The surface this nanobody covered on its target, the EH domain of Aspergillus niger Increased rDNA silencing protein 4, combined a loop rich in leucine and proline with a largely hydrophobic patch on the helices. Every structure and binding outcome here was computed, and none was measured.

Target: ERKRYEGVWAANKGLLLPPAHLRVPEAYPPESSEMVVNLVAADIWSRSRLPRHVLAQVWDLVDGQHIGLLTREEFVVGMWLIDQQLKGHKLPPRVPASVWGSAKRI

Starting binder: EVQLVESGGGLVQPGGSLRLSCAASGFTLSDQLLSWVRQAPGKGLEWVATISFDRNRSDYVDSVKGRFTISRDNAKKSLYLQMNSLRAEDTAVYYCARLFYDIGLHFYRGQGTLVTVSS

Folding the sequences together gives this model.
Amino acid sequence: ERKRYEGVWAANKGLLLPPAHLRVPEAYPPESSEMVVNLVAADIWSRSRLPRHVLAQVWDLVDGQHIGLLTREEFVVGMWLIDQQLKGHKLPPRVPASVWGSAKRI
Amino acid sequence: EVQLVESGGGLVQPGGSLRLSCAASGFTLSDQLLSWVRQAPGKGLEWVATISFDRNRSDYVDSVKGRFTISRDNAKKSLYLQMNSLRAEDTAVYYCARLFYDIGLHFYRGQGTLVTVSS
């Protein structure tokens, strides 16, 4: 499943970013072209048919950047949380360290 | 409650013009990049234009440069898109979106406004 999630990330990273000369550094760090914009993540995750408040909880669990962009690892963990919800598992209060370790591809 | 309401869409012939409006409520527009994005039938979301808060900086996707003009009126909490020389490929639902993201996955776009460019 990690390879599937990374395929989705690779197809959607950098979409809807404004041109580089409009990017203020505080909101759009240099690596932003490798990240997923919240609007894009919302579009992808909404295909699960999960309620919007659940999708917002998934975002809050994975968002470490607080700029409306998710890193590759954060997006992949978000995808995993969506799939856990579709299997009927409850969202954890926090993402376990082992899950983060898996997402980093040691 | 935060809301964005798009309006001004409609059916127009190629070469025609439309002016889209976006009314914002429930938040302060200061310090935000505001954008128009669009979705053509059967296609994904496409960035169209962005304008900075101070109106000194704006840019557009290449396919609309010279034809579309983005503007904002901070006192009226409004964003606009003047669309001239419209083409069939401009047919899409147009959404205004804010780029201020400190509130999580709160997706600040409205229902959109449909622009159809057809003979």
């Amino acid at each position: 499943e990690r390879k599937r999630y990374e395929g989705v990330w690779a197809a959607n990273k950098g979409l809807l970013l404004p041109p580089a000369h409009l990017r203020v550094p505080e909101a759009y760090p240099p690596e932003s072209s490798e990240m997923v914009v919240n609007l894009v993540a919302a579009d992808i995750w909404s295909r699960s048919r999960l309620p919007r408040h659940v999708l917002a909880q998934v975002w809050d669990l994975v968002d470490g950047q607080h700029i409306g962009l998710l890193t590759r690892e954060e997006f992949v963990v978000g995808m995993w949380l969506i799939d856990q919800q579709l299997k009927g598992h409850k969202l954890p209060p926090r993402v376990p360290a082992s899950v983060w370790g898996s997402a980093k591809r040691i | 409650e935060v809301q964005l309401v798009e309006s001004g869409g409609g059916l127009v012939q190629p070469g025609g013009s439309l002016r889209l409006s976006c009314a914002a409520s429930g938040f302060t527009l200061s310090d935000q990049l505001l954008s128009w994005v669009r979705q053509a039938p059967g296609k994904g979301l496409e960035w169209v234009a962005t304008i900075s808060f101070d109106r000194n900086r704006s840019d557009y996707v290449d396919s609309v440069k010279g034809r579309f003009t983005i503007s904002r009126d901070n006192a009226k909490k409004s964003l606009y898109l003047q669309m001239n020389s419209l083409r069939a490929e401009d047919t899409a639902v147009y959404y205004c979106a804010r780029l201020f993201y400190d509130i999580g996955l709160h997706f600040y776009r409205g229902q959109g406004t449909l622009v159809t460019v057809s003979s």

Residues are numbered sequentially along each chain, not by an antibody scheme. At the start, binder framework residues Leu45 and Trp47 and CDR2 residues Thr50, Arg57 and Asp59 lay against the target loop running from Leu16 to Leu22. The binder's Leu105 and Phe107 in CDR3, along with framework Arg109, rested on the helical patch. Each variant was compared with the parent sequence, meaning the best design up to that point.

## Variant 1: L105F, F107P

With L105F and F107P in CDR3, predicted affinity was higher, and both were carried forward. Phe105 kept leucine's contacts with target Ala42, Trp45, Leu55 and Trp59 and traded Asn38 for Ala56. Pro107 lay against target Asn38 and Leu39, where phenylalanine had met Leu39 and Ala42. New hydrogen bonds joined binder Gln39 to target Asp43, and the backbone of binder Ile103 to that of target Gly68. An aromatic ring plausibly suits a patch lined with alanines and tryptophans, though neither substitution was tested alone.

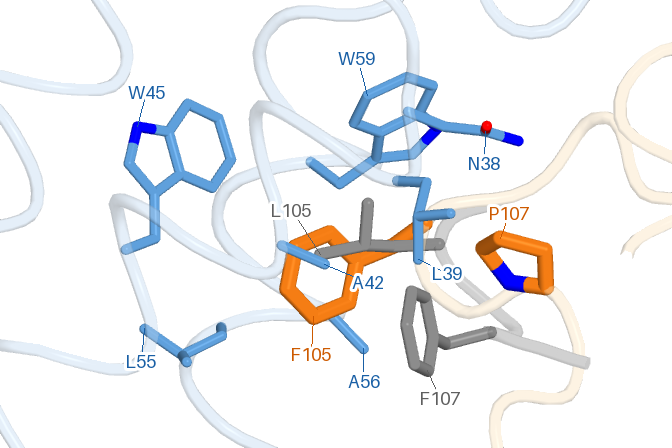
L105F and F107P, with old side chains in gray, new ones in orange, and target residues including Leu39, Trp45 and Trp59 in blue. Each close-up shows one of several predicted models, with close polar atoms joined by dashes; the discussion ignores those that don't recur across predictions.

## Variant 2: S58G, F105M

Pairing S58G in CDR2 with F105M in CDR3 sent computed binding down. Methionine reached the same target residues as the ring. Ser58 had only grazed the target, but its neighbor Arg57 now let go of target His21 and Leu22, and the backbone bond to target Gly68 disappeared. Glycine may have loosened CDR2, or flexible methionine may have filled the patch less well.

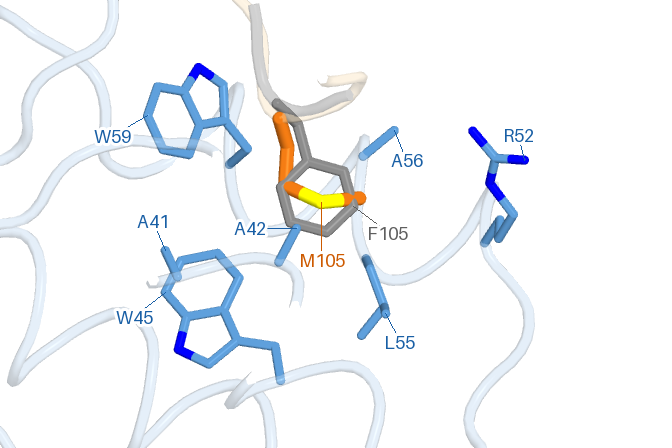
F105M among target Ala42, Trp45, Leu55 and Trp59.

## Variant 3: H106K

H106K in CDR3 left predicted affinity about the same, so the parent sequence stayed. Histidine had leaned on target Arg52 and hydrogen bonded to it, whereas lysine found no lasting partner. That contact therefore seemed dispensable.

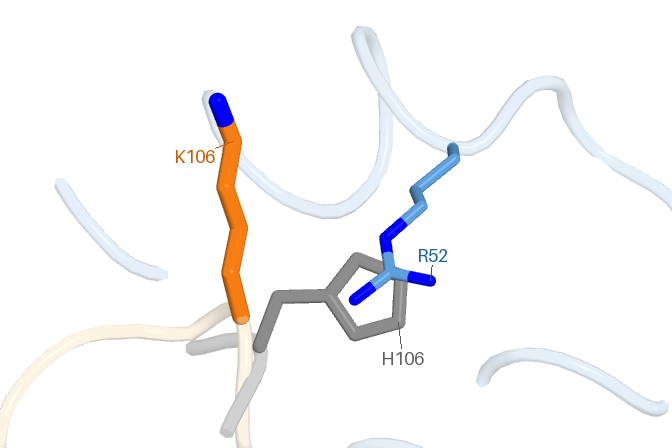
H106K beside target Arg52.

## Variant 4: I103P, G104E

The predicted effect of I103P and G104E, both in CDR3, was negative. Ile103 had engaged target His66, Ile67 and Gly68, and the Gly104 backbone had hydrogen bonded to target Asn38. Neither replacement held on to the target, and the binder shifted, bringing its Tyr101 onto target His66 and Ile67. Adding proline and removing glycine both restrict a backbone, which may have disfavored the earlier loop shape.

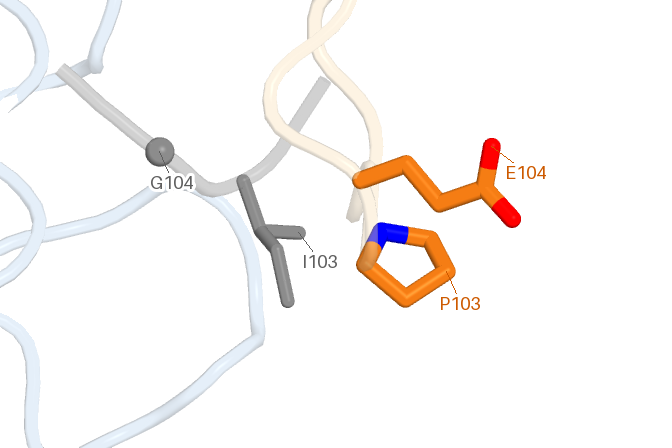
I103P and G104E, with the old binder overlaid on the new pose and no target residue near enough to draw.

## Variant 5: F53D, R55G, H106K

F53D and R55G in CDR2, together with H106K, were superior by the score and gave the new parent sequence. Neither CDR2 position had a stable target contact before or after, and Lys106 gave up the hydrogen bond to target Arg52. The gains lay elsewhere: binder Leu33 met target Leu22, binder Trp47 met target Pro18, and the binder's Leu99 backbone bonded to target Tyr28. Since H106K alone had been neutral, the CDR2 pair probably helped indirectly.

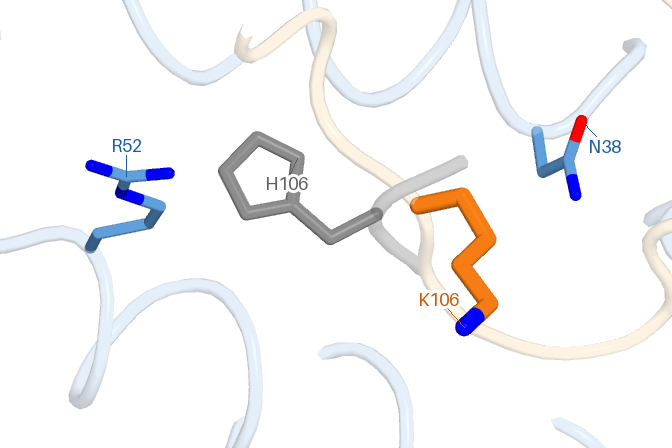
H106K with target Asn38 and Arg52.

## Variant 6: R57S, F100W, D102H

R57S in CDR2 with F100W and D102H in CDR3 made the nanobody less likely to bind, by the model. Serine lost arginine's hydrogen bond to the backbone of target His21. Trp100 did not reproduce phenylalanine's packing against target Pro18, Arg23 and Tyr28, and His102 lacked the backbone bond to target Asn38. Any of these losses could have mattered.

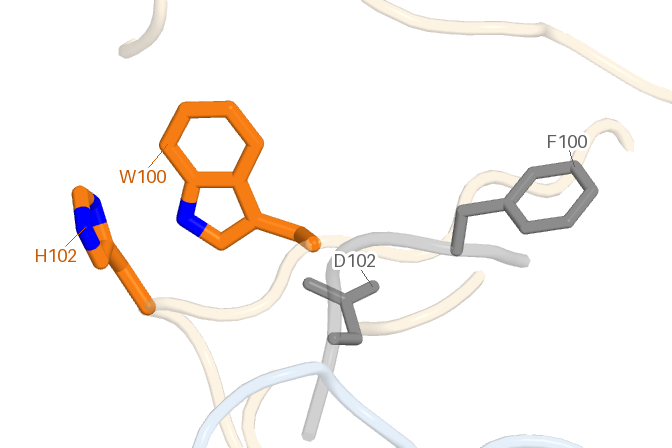
F100W and D102H, with the old binder superimposed on the new pose and no target residue within drawing range.

## Variant 7: D102P

D102P alone in CDR3 lowered predicted affinity. The aspartate's backbone had hydrogen bonded to target Asn38, while proline merely brushed target Ile67 and Gly68. The bond between binder Gln39 and target Asp43 also went. Proline has a constrained backbone and no amide hydrogen, so it probably fits poorly where the main chain makes the contact.

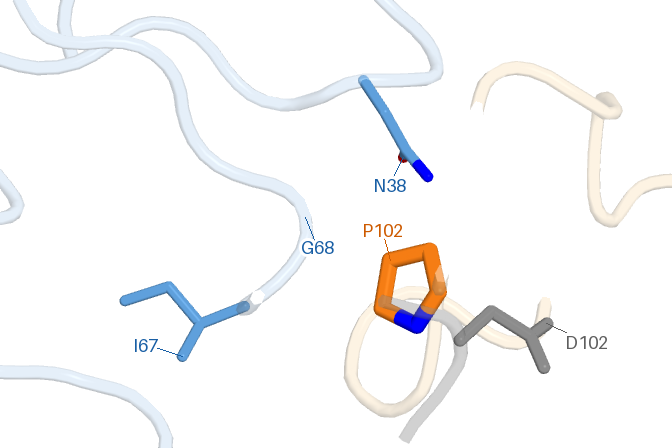
D102P near target Asn38, Ile67 and Gly68.

## Variant 8: G104H, Y108G

Computed binding went down with the CDR3 substitutions G104H and Y108G. His104 lost glycine's backbone bond to target Asn38 and only skimmed target Trp59, while position 108 had little contact in either form. Binder Trp47 and Phe100 both came off target Pro18. As with G104E, a side chain at 104 may have distorted the loop, although Y108G could share the blame.

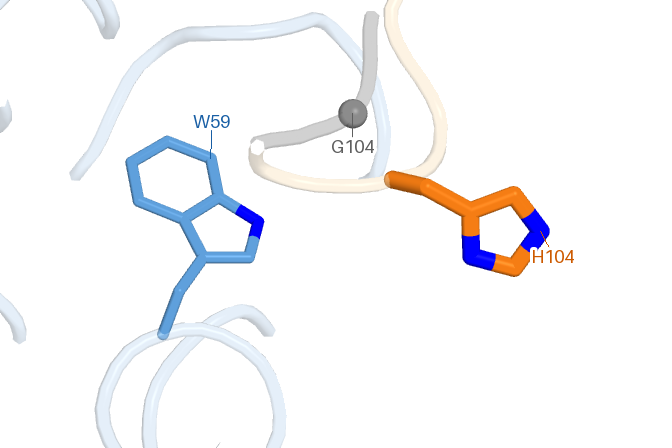
G104H next to target Trp59.

## Variant 9: L29F

L29F in CDR1 had a positive predicted effect and entered the parent sequence. Neither leucine nor phenylalanine made a persistent target contact, yet binder Leu99 gained packing against target Pro18, and binder Tyr101 against target Val24. The larger side chain may have adjusted the nanobody's internal packing and so repositioned CDR3.

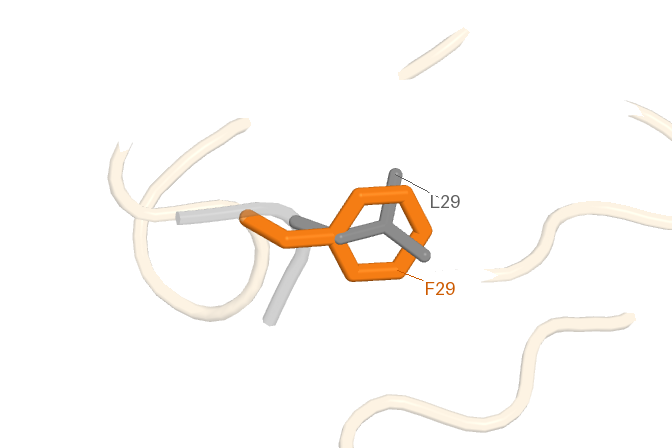
L29F, with no target residue close enough to be shown.

## Variant 10: Y101G, K106D

The variant carrying Y101G and K106D in CDR3 was inferior by the score. Asp106 formed a salt bridge with target Arg52, which lysine had hardly touched. However, Gly101 lost tyrosine's contact with target Val24, and binder Leu99 parted from target Pro18 and Tyr28. The new charge pair apparently could not offset the losses along that target loop.

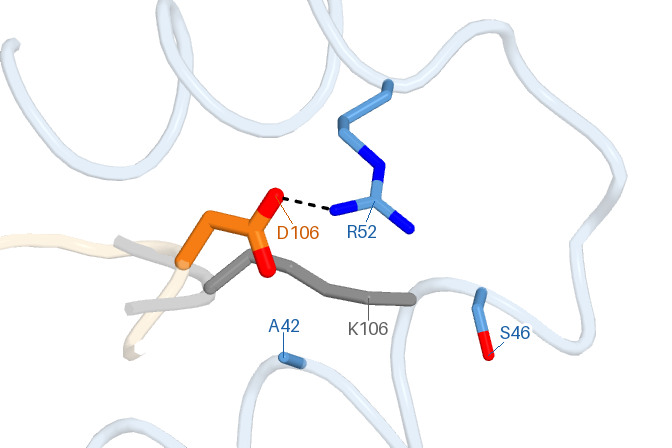
K106D with target Ala42, Ser46 and Arg52.

## Variant 11: S58Y, L99F, F105W

Predicted affinity was lower after S58Y in CDR2 plus L99F and F105W in CDR3. Tyr58 stayed peripheral, and Trp105 added target Ala41 to the existing contacts. Phe99 touched target Leu16, Pro18 and Tyr28 but lacked the backbone bond to Tyr28, and binder Tyr101 left target Val24. The larger rings reached more residues, perhaps at the expense of fit.

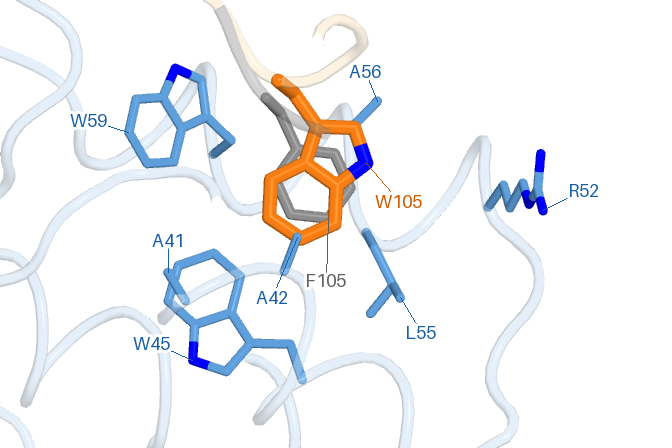
F105W among target Ala41, Trp45, Leu55 and Trp59.

## Variant 12: T50N, F105M

T50N in CDR2 and F105M in CDR3 left the design far less likely to bind, by the model. Thr50 had rested on target Leu22 and Phe105 on the helical patch, but the variant could not be placed reliably, so its contacts are unknown. F105M had been compatible with a defined pose in variant 2, which casts some suspicion on the more polar Asn50 or on the combination.

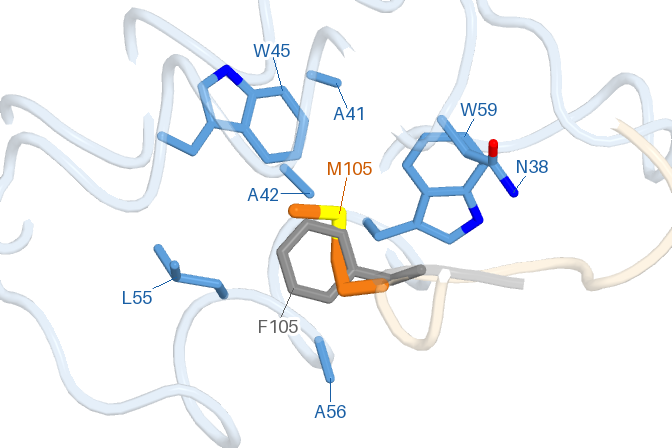
F105M with target Asn38, Ala42, Trp45 and Trp59.

## Variant 13: Y101I

The single CDR3 substitution Y101I drove computed binding sharply down. Isoleucine lost the contact with target Val24, binder Trp47 and Leu99 came away from target Pro18, and the bond to target Tyr28 vanished. Hydrophobicity alone was evidently not enough here. A side chain that branches close to the backbone may have disturbed the neighboring stretch of CDR3.

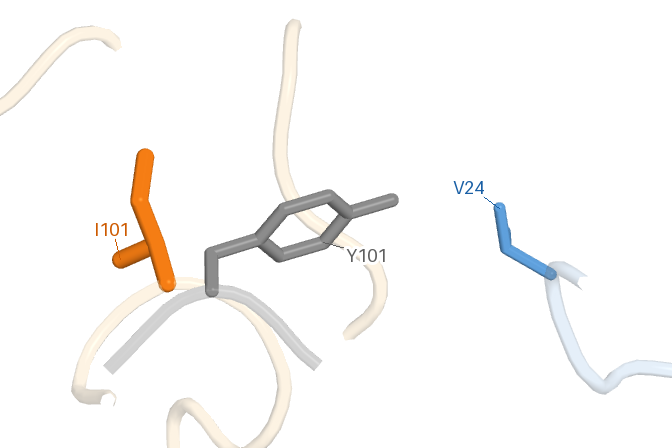
Y101I beside target Val24.

## Variant 14: L33G, R57F, F105L

Combining L33G in CDR1, R57F in CDR2 and F105L in CDR3 had a strongly negative predicted effect. Target Leu22 lost its contact with binder residue 33 and was only grazed by Phe57, whose ring could not replace arginine's hydrogen bond to target His21. Leu105 gained target Ala41 but missed Trp45 and Ala56. Both the loop and the helical patch were affected, so no single cause stood out.

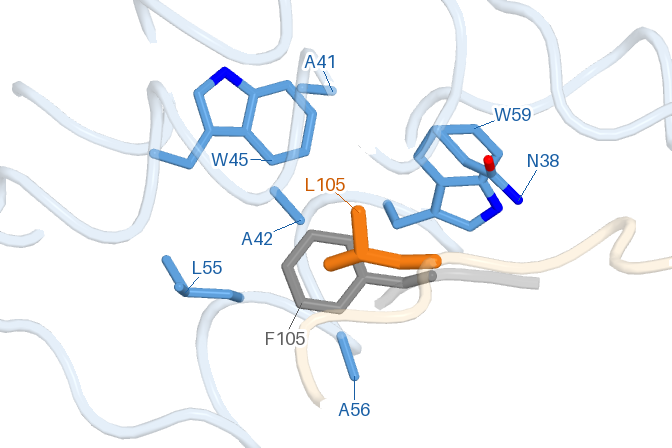
F105L among target Ala41, Trp45, Ala56 and Trp59.

## Variant 15: D59G, I103L, G104Y

D59G in CDR2 with I103L and G104Y in CDR3 proved far inferior by the score. Leu103 preserved the packing against target His66 and Ile67. Gly59, however, lost aspartate's hydrogen bond to target His21, and Tyr104 lost the backbone bond to target Asn38, making these two the likelier causes.

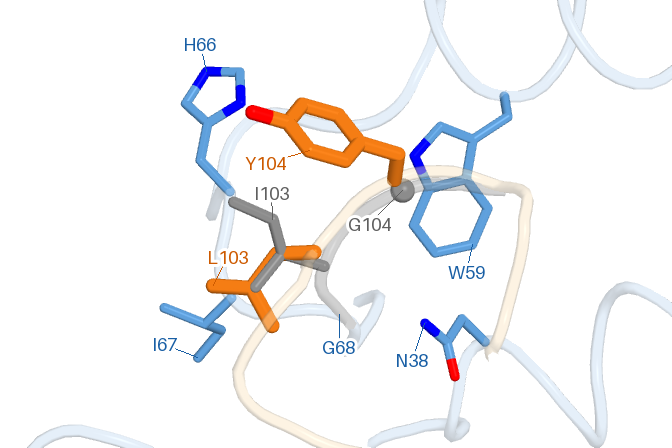
I103L and G104Y near target Asn38, Trp59, His66 and Ile67.

## Variant 16: R57W, K106L

With R57W in CDR2 and K106L in CDR3, predicted affinity was much lower. Trp57 lay against target His21 and Leu22, and Leu106 against target Arg52. Yet target His21 lost its hydrogen bonds to both binder positions 57 and 59, and binder Trp47 and Leu99 left target Pro18. Nonpolar bulk seemed a poor exchange for arginine's long, flexible hydrogen bond donor.

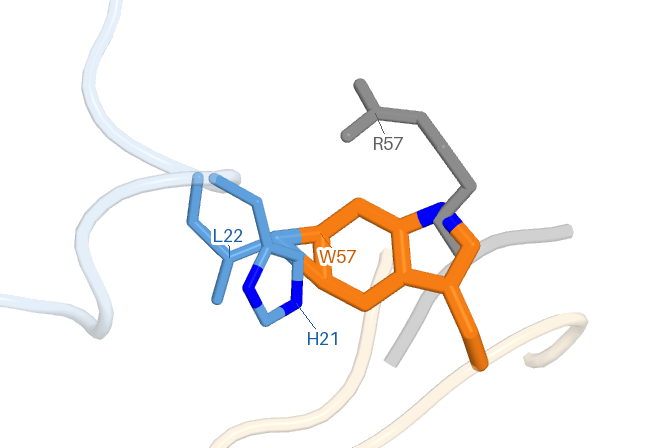
R57W beside target His21 and Leu22.

## Variant 17: F100T, Y101R, I103P

The CDR3 substitutions F100T, Y101R and I103P brought computed binding down. Phe100 had spanned target Pro18, Arg23, Val24 and Tyr28, of which the smaller threonine kept only Tyr28. Arg101 exchanged target Val24 for a salt bridge with target Glu26, while Pro103 lost target Ile67 and gained a backbone bond to target Trp59. The new polar contacts apparently did not repay the lost packing.

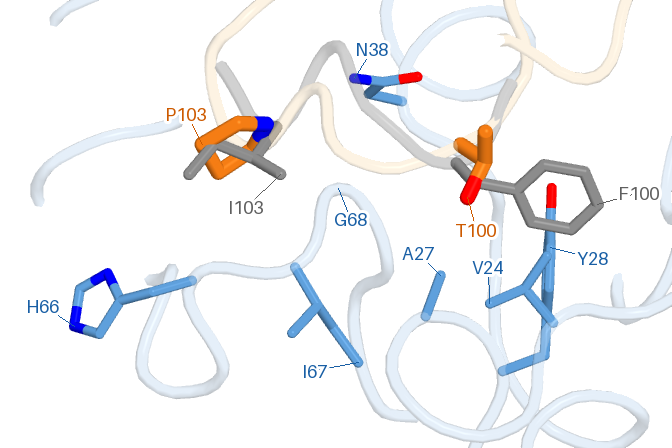
I103P and F100T with target residues including Val24, Tyr28, His66 and Ile67.

## The resulting design

The best design was variant 9, carrying L29F, F53D, R55G, L105F, H106K and F107P. Its predicted affinity was far higher than that of the starting binder, and its interface was modelled with moderate confidence.

Final binder: EVQLVESGGGLVQPGGSLRLSCAASGFTFSDQLLSWVRQAPGKGLEWVATISDDGNRSDYVDSVKGRFTISRDNAKKSLYLQMNSLRAEDTAVYYCARLFYDIGFKPYRGQGTLVTVSS

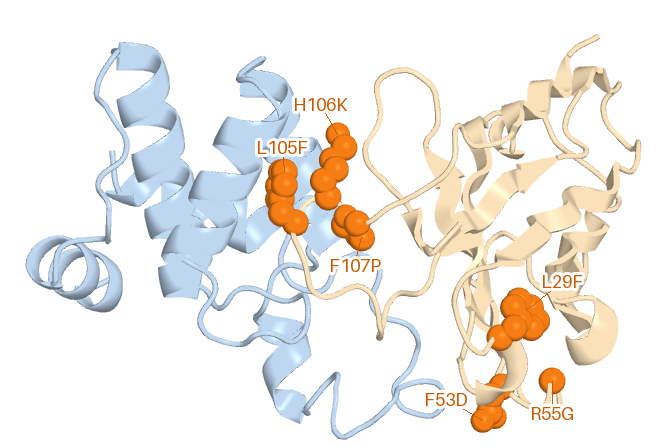
The final complex, with the target in pale blue, the binder in pale orange, and side chains that differ from the start as orange spheres.

On the target's helical patch around Trp45 and Trp59, the predictions favored phenylalanine at binder position 105. Designs with leucine, methionine or tryptophan there fared worse, though all differed elsewhere too. Along the target loop from Leu16 to Tyr28, they favored hydrophobic binder residues Leu33, Leu45, Trp47 and Leu99, a compact Thr50, and aromatic Phe100 and Tyr101, the last supported by a single substitution. Binder Phe29 helped from outside the interface.

The favored designs also kept hydrogen bonds from binder Arg57 and Asp59 to target His21, from binder Gln39 to target Asp43, and from the backbone of binder Asp102 and Gly104 to target Asn38, with an aliphatic residue at 103 against target His66 and Ile67. The predictions argued against proline at binder position 102 and isoleucine at 101 and, less directly, against proline at 103, a large side chain at 104, or giving up packing on the target loop to gain a salt bridge.